Client: My target is an alpha/beta fold hydrolase from Streptosporangiales: MGSWVWEGVAEGLRARGHSVHPVTLSGLAEFGADVSEIGIERHVEDVASVVGALDQVILVSHSTSGLVAGVVADRSPDRVVHSVYVEAFVPHDGRSAIDAFGEPLRTAELRLIEEHEGRWPTPDAEAVADGQGLTSEQAKWLTDRLIDHPGRPLTEPIRLTRPVAERRATYVVCGLEHFDGRLPADVERLRSSPTWRFRTLDTGIWPMVSAPGELVALLDEVGAEVAAEVAAEADRPDAARREPEGDHPTTP

The starting design is a 64-residue minibinder: MVLIARNDKRKLEIYIYKDDDDDYFSVEYVSYNKDGKIRSFFPFRFRLKGLIKFLKKHGYKIIK

Predicted complex (target, then binder):
Amino acid sequence: MGSWVWEGVAEGLRARGHSVHPVTLSGLAEFGADVSEIGIERHVEDVASVVGALDQVILVSHSTSGLVAGVVADRSPDRVVHSVYVEAFVPHDGRSAIDAFGEPLRTAELRLIEEHEGRWPTPDAEAVADGQGLTSEQAKWLTDRLIDHPGRPLTEPIRLTRPVAERRATYVVCGLEHFDGRLPADVERLRSSPTWRFRTLDTGIWPMVSAPGELVALLDEVGAEVAAEVAAEADRPDAARREPEGDHPTTP
Amino acid sequence: MVLIARNDKRKLEIYIYKDDDDDYFSVEYVSYNKDGKIRSFFPFRFRLKGLIKFLKKHGYKIIK
């Protein structure tokens, strides 16, 4: 999503010693940009170019950008050590973001994109303020800056070489309006993956606006957990064999 | 399959989509600007009990 929405979280994480690299995806930098040539691969390239200059990345995504994050993690498994899905769509091989919707909603959303010149329209302040834990001022701040999402990145299927359940990830539930306590079926199935863990924030689906301090604290905790796991795995003896290194080295 | 609900005080409407393949309902907001009618997705899905709680909490009445 646009880097502006992450500004408060980025500042909070930097204050705690993290290196933070927010990315604005193509077609989301200004109103009215021609998006007809912007497909999912362009968004993948936008993120991959930043990741390609980094090591030991924790890749954080929100909403539909979960598919982009999933492809990047799949293509750069040596660089992306963990992924965080903040109320995000979960990536599946051969599927698009819109494929997460059942009928008749899926068809309705495709028509909406077509009716809006290939863009997925953003909600207004009244809709955003409705139950998302945002003040009217916060809802207006957000909606004044939201840009209608390019449609092709939402309708084009992605390709993964491995199921996302096999990656190391954290799913962040924004639970304010989950009245019956169940997530989408594809997300619920990830609870059984040994490499996925689940966290909850008691706020609406834009926690970077409604609860930035809590999101910072959560991401900081995930970062510490991942760092400890990476360190422990580097020191763990191979279950099959571990060659003795220990009698080296200094004498010769 | 598709219902319409309205909060008259806030002048908000929602479309409620019953998923053909399961027991879930999805919500889409309807609002208006100078360019016309705007619909926007609400990302939560509800089973019936959850939907009823949502409508009551937010003051919506079904109008079809």
């Amino acid at each position: 999503m646009g880097s502006w929405v992450w500004e408060g979280v980025a500042e909070g994480l930097r204050a705690r010693g993290h290196s933070v690299h927010p990315v604005t995806l193509s077609g989301l930098a200004e109103f009215g940009a021609d998006v007809s040539e912007i497909g999912i691969e362009r968004h993948v390239e936008d993120v991959a170019s930043v990741v390609g200059a980094l090591d030991q990345v924790i890749l954080v995504s929100h909403s539909t950008s979960g598919l982009v994050a999933g492809v990047v993690a799949d293509r750069s498994p040596d660089r992306v050590v963990h992924s965080v899905y903040v109320e995000a769509f979960v990536p599946h091989d051969g599927r698009s973001a819109i494929d997460a919707f059942g009928e008749p909603l899926r068809t309705a959303e495709l028509r909406l994109i077509e009716e809006h010149e290939g863009r997925w329209p953003t909600p207004d302040a009244e809709a955003v303020a409705d139950g998302q834990g945002l003040t009217s001022e916060q809802a207006k701040w957000l909606t004044d800056r939201l840009i209608d999402h390019p449609g092709r990145p939402l309708t084009e299927p992605i390709r993964l070489t491995r199921p996302v359940a096999e990656r190391r990830a954290t799913y962040v539930v924004c639970g304010l309006e989950h009245f019956d306590g169940r997530l989408p079926a594809d997300v619920e199935r990830l609870r059984s993956s040994p490499t996925w863990r689940f966290r909850t924030l008691d706020t609406g689906i834009w926690p970077m606006v409604s609860a930035p301090g809590e999101l910072v604290a959560l991401l900081d905790e995930v970062g510490a957990e991942v760092a400890a796991e990476v360190a422990a795995e580097a020191d763990r003896p191979d279950a099959a064999r571990r060659e003795p290194e220990g009698d080296h080295p200094t004498t010769p | 399959m598709v219902l319409i609900a309205r909060n008259d005080k806030r002048k908000l409407e929602i479309y409620i989509y019953k998923d053909d393949d399961d027991d879930y309902f999805s919500v889409e907001y309807v609002s208006y600007n100078k360019d016309g009618k705007i619909r926007s997705f609400f990302p939560f899905r509800f089973r019936l009990k959850g939907l009823i709680k949502f409508l009551k909490k937010h003051g919506y009445k079904i109008i079809k």

What is the site like?

Consultant: The target offers nonpolar side chains such as L105, W120 and F179 among acidic ones, including E103, D130, E177 and D180. Every structure and outcome here comes from computation, with no affinity measured. Each variant mutates the binder and is compared with the running best, initially your starting design.

Client: Do D20S and Y29N reduce the binder's affinity for the target?

Consultant: Yes, predicted affinity falls sharply. Binder D20 originally makes a backbone-to-backbone hydrogen bond with target E103, while Y29 lies against target A127 and hydrogen-bonds to D130. Asparagine may be too short to replace that ring, but the variant has no reliable pose, and either mutation could be responsible.

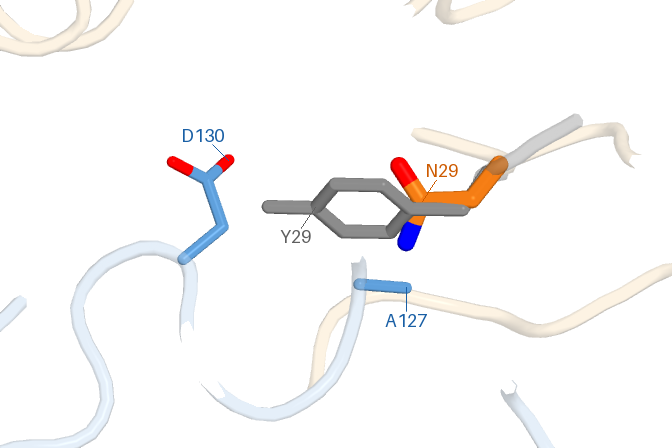
Y29N is overlaid on the earlier design's pose, with the old side chain gray, the new one orange, and target A127 and D130 blue. These views use one predicted model apiece and draw its polar contacts as dashes; only those that persist from model to model count as bonds in the text.

Client: Identify the impact of F54M on binding strength.

Consultant: Predicted binding strength decreases greatly. F54, in the binder's helix, rests against target F179, and with methionine the binder cannot be placed with confidence. A flexible side chain is probably a poor substitute for the broad, rigid aromatic ring.

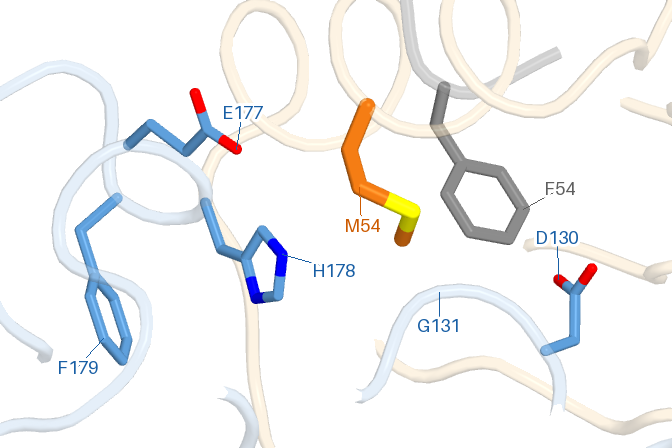
F54M is shown with target G131, H178 and F179.

Client: What's the likely effect of F44L, K57Q and Y60I?

Consultant: A large predicted loss in binding. In the running best, F44 touches target E177 and H178, K57 forms a salt bridge with target E177, and Y60 hydrogen-bonds to target D130. The mutations remove rings, a charge and a hydroxyl together, and no dependable pose remains to suggest which matters most.

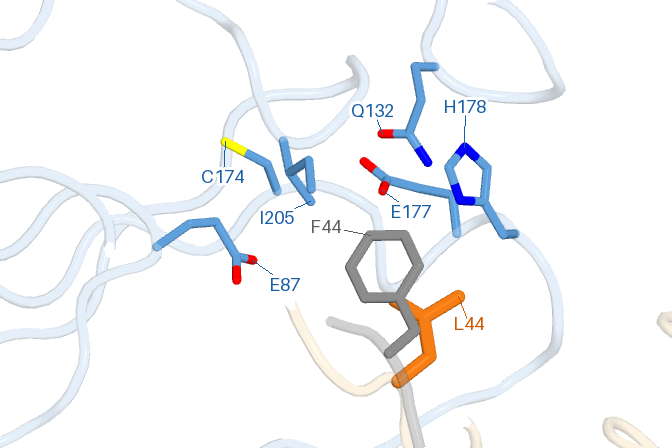
F44L is shown with target Q132, E177 and H178.

Client: Do K18M, Y29I and F44K reduce affinity?

Consultant: Yes, modelled affinity drops steeply, and the docking becomes uncertain. Binder K18 only grazes target E103 and P104, whereas strand residues Y29 and F44 sit against the target's D130 and H178 regions. Losing those rings is a plausible cause, though neither is tested alone.

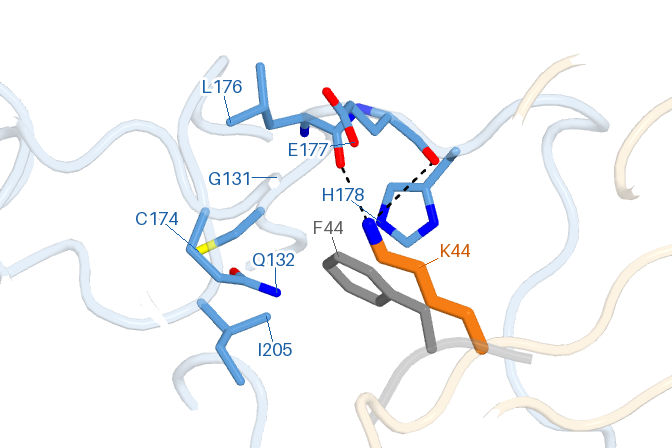
F44K is shown with target G131, E177 and H178.

Client: Identify the impact of F42W.

Consultant: Predicted binding strength is about the same, so the running best stays. Neither ring makes a lasting target contact from this binder loop, which may explain the tolerance. Elsewhere, binder R10 loses its hydrogen bond to target E126's backbone and F41 leaves target L105, at no evident cost.

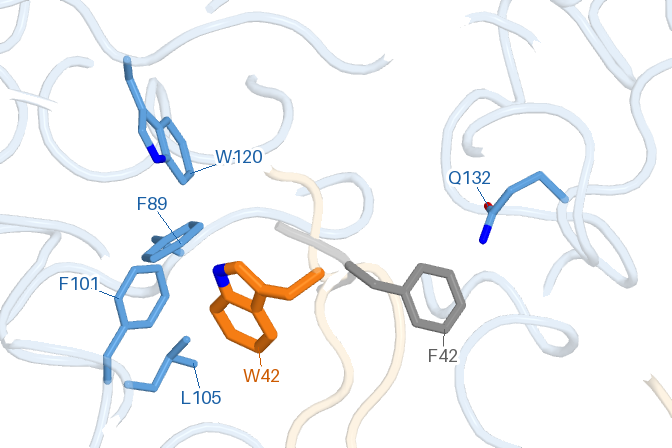
F42W is shown with target F101, L105 and W120.

Client: What's the likely effect of Y17T?

Consultant: A loss in binding is expected. From the binder's second strand, Y17 covers target P104, L105 and A108, a nonpolar patch on a helix. Threonine probably cannot span that patch, although the variant's placement is too uncertain to confirm this.

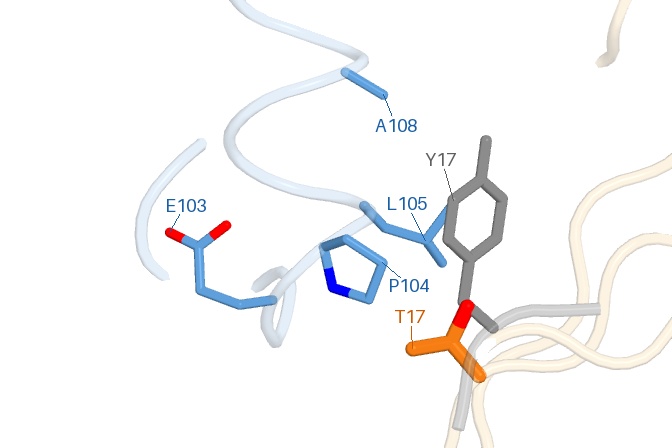
Y17T is shown with target P104, L105 and A108.

Client: Do S40Q and Y60W reduce affinity?

Consultant: Yes, computed affinity decreases, with no trustworthy pose. Both are binder loop positions: S40 sits against target P123, and Y60 hydrogen-bonds to target D130. Glutamine may crowd the former, and tryptophan lacks the latter's hydroxyl, but their effects cannot be separated.

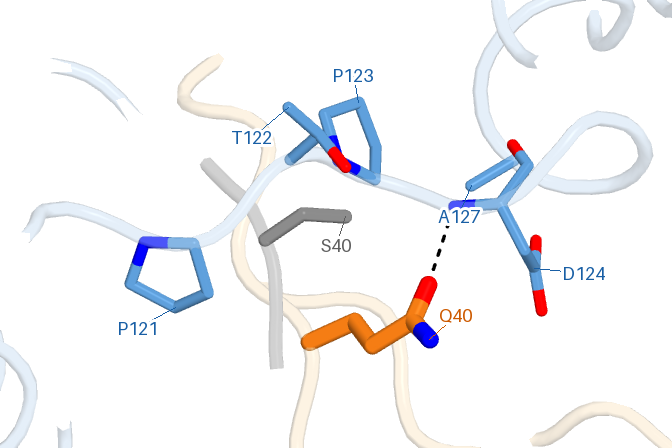
S40Q is shown with target P121, P123 and D124.

Client: Identify the impact of Y17I with R47L.

Consultant: Predicted binding strength decreases, and the binder's position is unresolved. R47 originally hydrogen-bonds through its backbone to target D180 but lies near the similarly charged target R182. Any relief from removing that charge may be outweighed by again losing Y17's ring over target P104, L105 and A108.

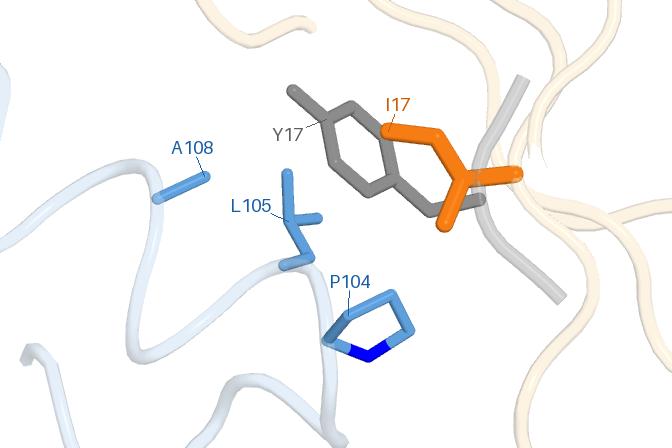
Y17I is shown with target P104, L105 and A108.

Client: What's the likely effect of K18R and S40D?

Consultant: Likely a large loss, according to the prediction, with no settled pose. K18R keeps the charge at a marginal contact. S40D, beside target P123, brings an acid near target D124, so repulsion is a reasonable but unproven explanation.

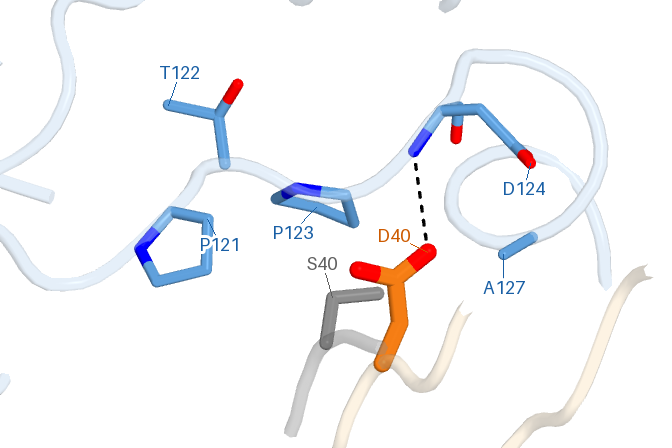
S40D is shown with target P123, D124 and A127.

Client: Do F41G, L48K and K53R reduce affinity?

Consultant: No, predicted affinity increases, and this becomes the running best. Binder F41 gives up packing against target F101, L105 and W120, while glycine makes a backbone-to-backbone hydrogen bond with target P121. The pose shifts, bringing binder F42 onto target W120 and Y24 onto target F179.

In the binder's helix, K53 only brushes target F179, but R53 forms a salt bridge with target D180 and hydrogen-bonds to E177's backbone. Binder position 48 goes from no stable contact to skimming D180. A more flexible loop and arginine's reach toward an acidic patch may both help, though neither is isolated.

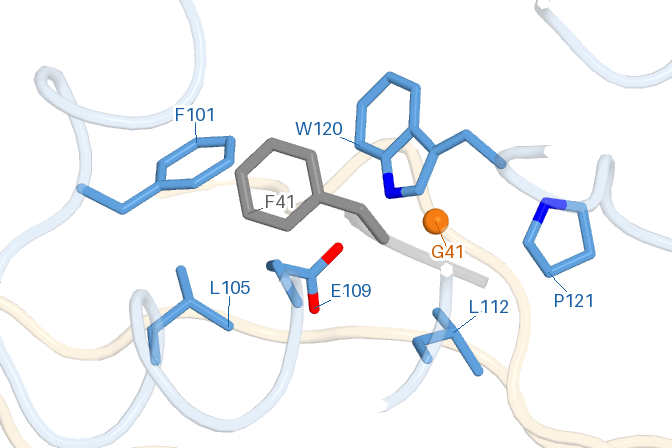
F41G is shown with target F101, L105, W120 and P121.

Client: Identify the impact of S40Y, K48Y and Y60K.

Consultant: Computed binding strength decreases greatly, leaving no convincing pose. Tyrosine may be too bulky where binder S40 meets target P123, and K48Y removes a positive charge near target D180. Lysine at binder position 60 could in principle pair with target D130, but it sacrifices the tyrosine's packing and hydroxyl.

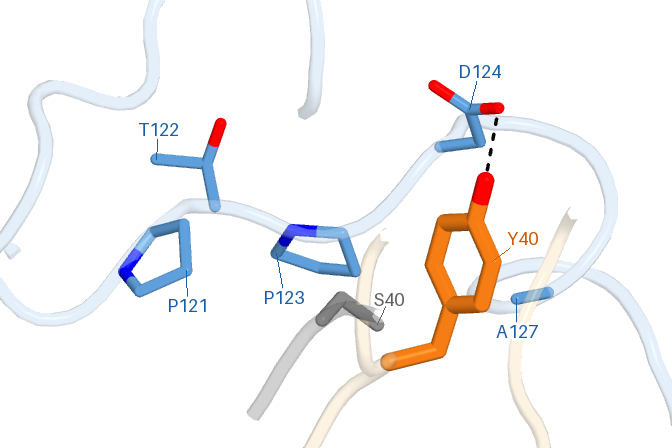
S40Y is shown with target T122, P123 and D124.

Client: What's the likely effect of S26N, Y29R and Y60W?

Consultant: A large predicted loss. Binder S26 touches target L105, and both tyrosines hydrogen-bond to target D130. Replacing them together probably disrupts that arrangement despite arginine's complementary charge, but the variant yields no reliable geometry to inspect.

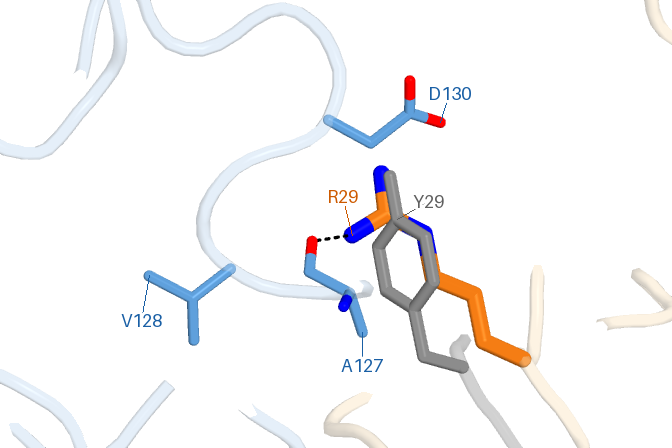
Y29R is shown with target A127, V128 and D130.

Client: Do R10K and Y24L reduce affinity?

Consultant: No, modelled affinity increases, and both mutations join the running best. K10 preserves the salt bridge to target D130. L24 keeps the loop's packing against target F179 and P184 without tyrosine's hydrogen bond to L183's backbone, suggesting that nonpolar contact suffices here.

Elsewhere, binder F42 gains target P121, F54 gains target G131, and R47 hydrogen-bonds to target R182's backbone, while Y29 loses its hydrogen bonding to target D130. The benefit may come from this wider adjustment.

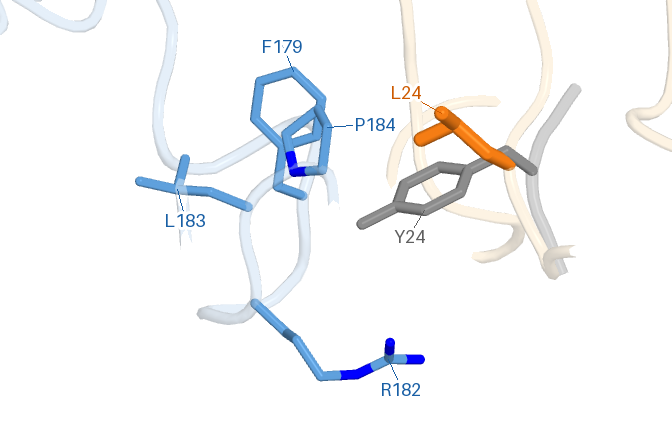
Y24L is shown with target F179, L183 and P184.

Client: Identify the impact of D22I with F46Y.

Consultant: Predicted binding strength decreases. Binder position 22 goes from glancing contact with target R182 and A185 to a backbone hydrogen bond with R182, and Y46 keeps phenylalanine's contact with target H178. Those local contacts don't explain the decline, though binder D20's separation from target E103 might contribute.

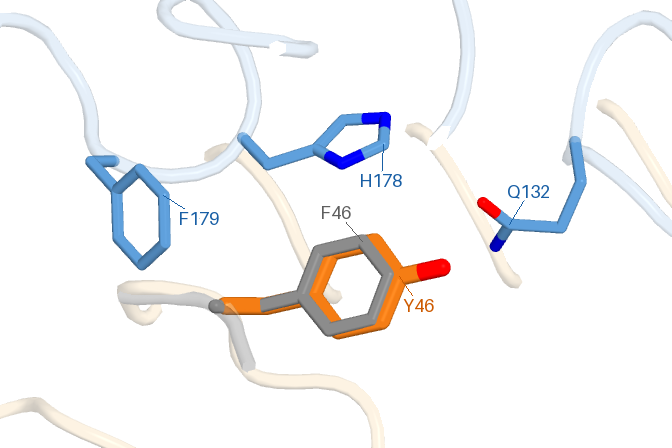
F46Y is shown with target Q132, H178 and F179.

Client: What's the likely effect of R45P?

Consultant: A predicted gain in binding, so R45P enters the running best. At this strand position, arginine touches target F179 and P184, while proline keeps only F179. Binder D23 gains a salt bridge to target R182 and Y29 recovers a hydrogen bond to target D130, although L24 leaves target F179. Proline may steady a useful backbone shape, and removing a positive charge from the target's R182 neighborhood could also help.

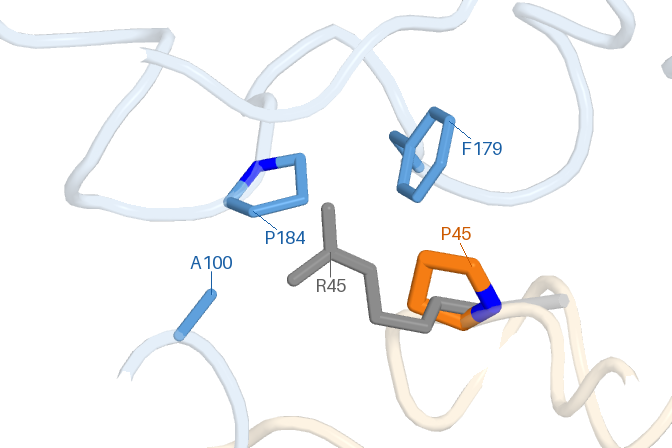
R45P is shown with target A100, F179 and P184.

Client: Do D20F, L24M and P45K reduce affinity?

Consultant: Yes, predicted affinity falls sharply. F20 retains the backbone bond to target E103 and adds P104, M24 trades target P184 for F179, and K45 exchanges target F179 for a hydrogen bond to A100's backbone. However, binder R39 loses its hydrogen bond to target T122 and salt bridge to D148. Those losses, or giving up proline's rigidity, may outweigh the new contacts.

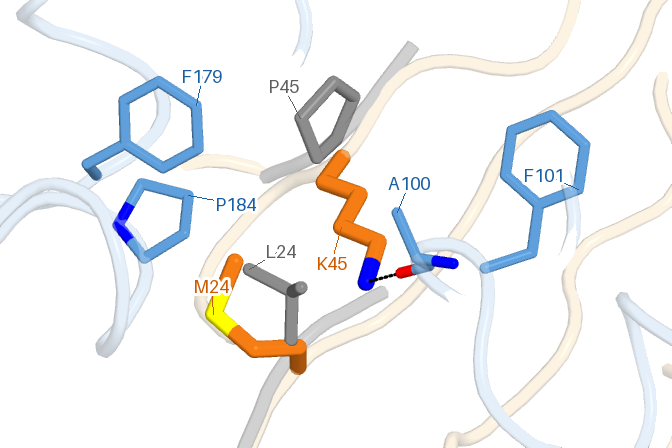
P45K and L24M are shown with target A100, F179 and P184.

Client: Identify the impact of F46S.

Consultant: Modelled binding strength decreases greatly. Binder F46 rests on target H178, which serine scarcely reaches. Binder D20 also lets go of target E103, and L24 of target P184, suggesting that this strand's ring helps seat the wider interface.

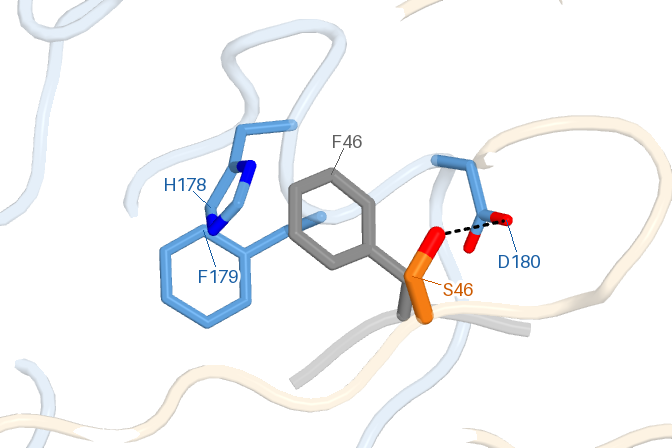
F46S is shown with target H178, F179 and D180.

Client: What's the likely effect of L24M, S26F and F42L?

Consultant: A loss in binding is predicted. M24 adds target F179 to its P184 contact, and F26 reaches target F101 and L105, where serine hardly touches L105. L42 keeps target W206 and gains I205, but leaves W120 and P123. Binder R39 again loses its hydrogen bond to target T122 and salt bridge to D148, so the extra packing may come at the expense of better interactions.

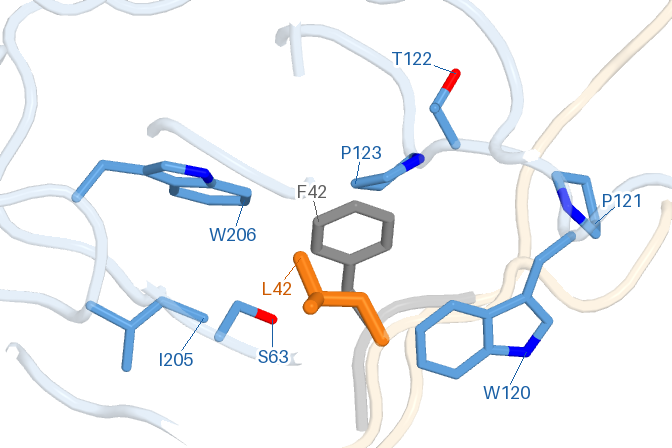
F42L is shown with target W120, P123, I205 and W206.

Client: Which design is best overall?

Consultant: The one carrying R10K, Y24L, F41G, R45P, L48K and K53R. It has a confidently modelled interface and is predicted to bind far better than the start: MVLIARNDKKKLEIYIYKDDDDDLFSVEYVSYNKDGKIRSGFPFPFRKKGLIRFLKKHGYKIIK

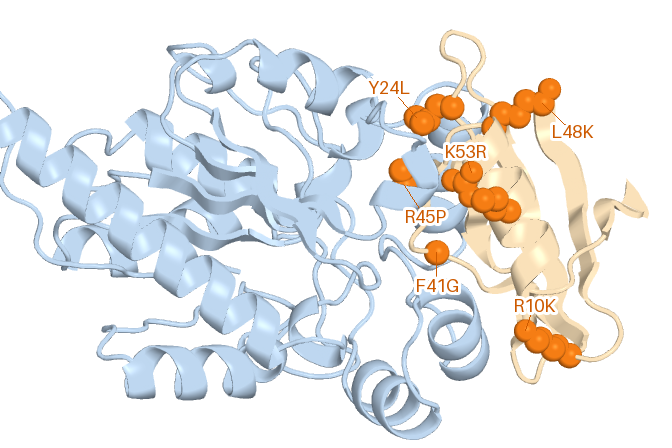
The final complex shows the target in pale blue and the binder in pale orange, with side chains that differ from the start as orange spheres.

Client: What does this target want from a binder?

Consultant: The predictions favor aromatic rings at binder Y17, against target P104, L105 and A108; at F46, against target H178; and at F54, which ends up against target G131. Single mutations support each. They also favor keeping binder Y29 and Y60 around target D130, F44 against target H178, and a ring at position 42 by target W120, though that evidence comes from combined mutations.

Charged binder residues meet the target's acids in the final model: K10 with D130, R39 with D148, and R53 with D180. Binder D23 pairs with target R182, and D20's backbone holds target E103. Backbone shape appears to matter too: proline is favored at binder position 45 on its own, while glycine at 41 and leucine at 24 are favored within combinations.

The predictions argue against shrinking the aromatic anchors and, less directly, against bulky or acidic residues at binder position 40. They also discourage adding nonpolar contact at the cost of R39's polar links to the target.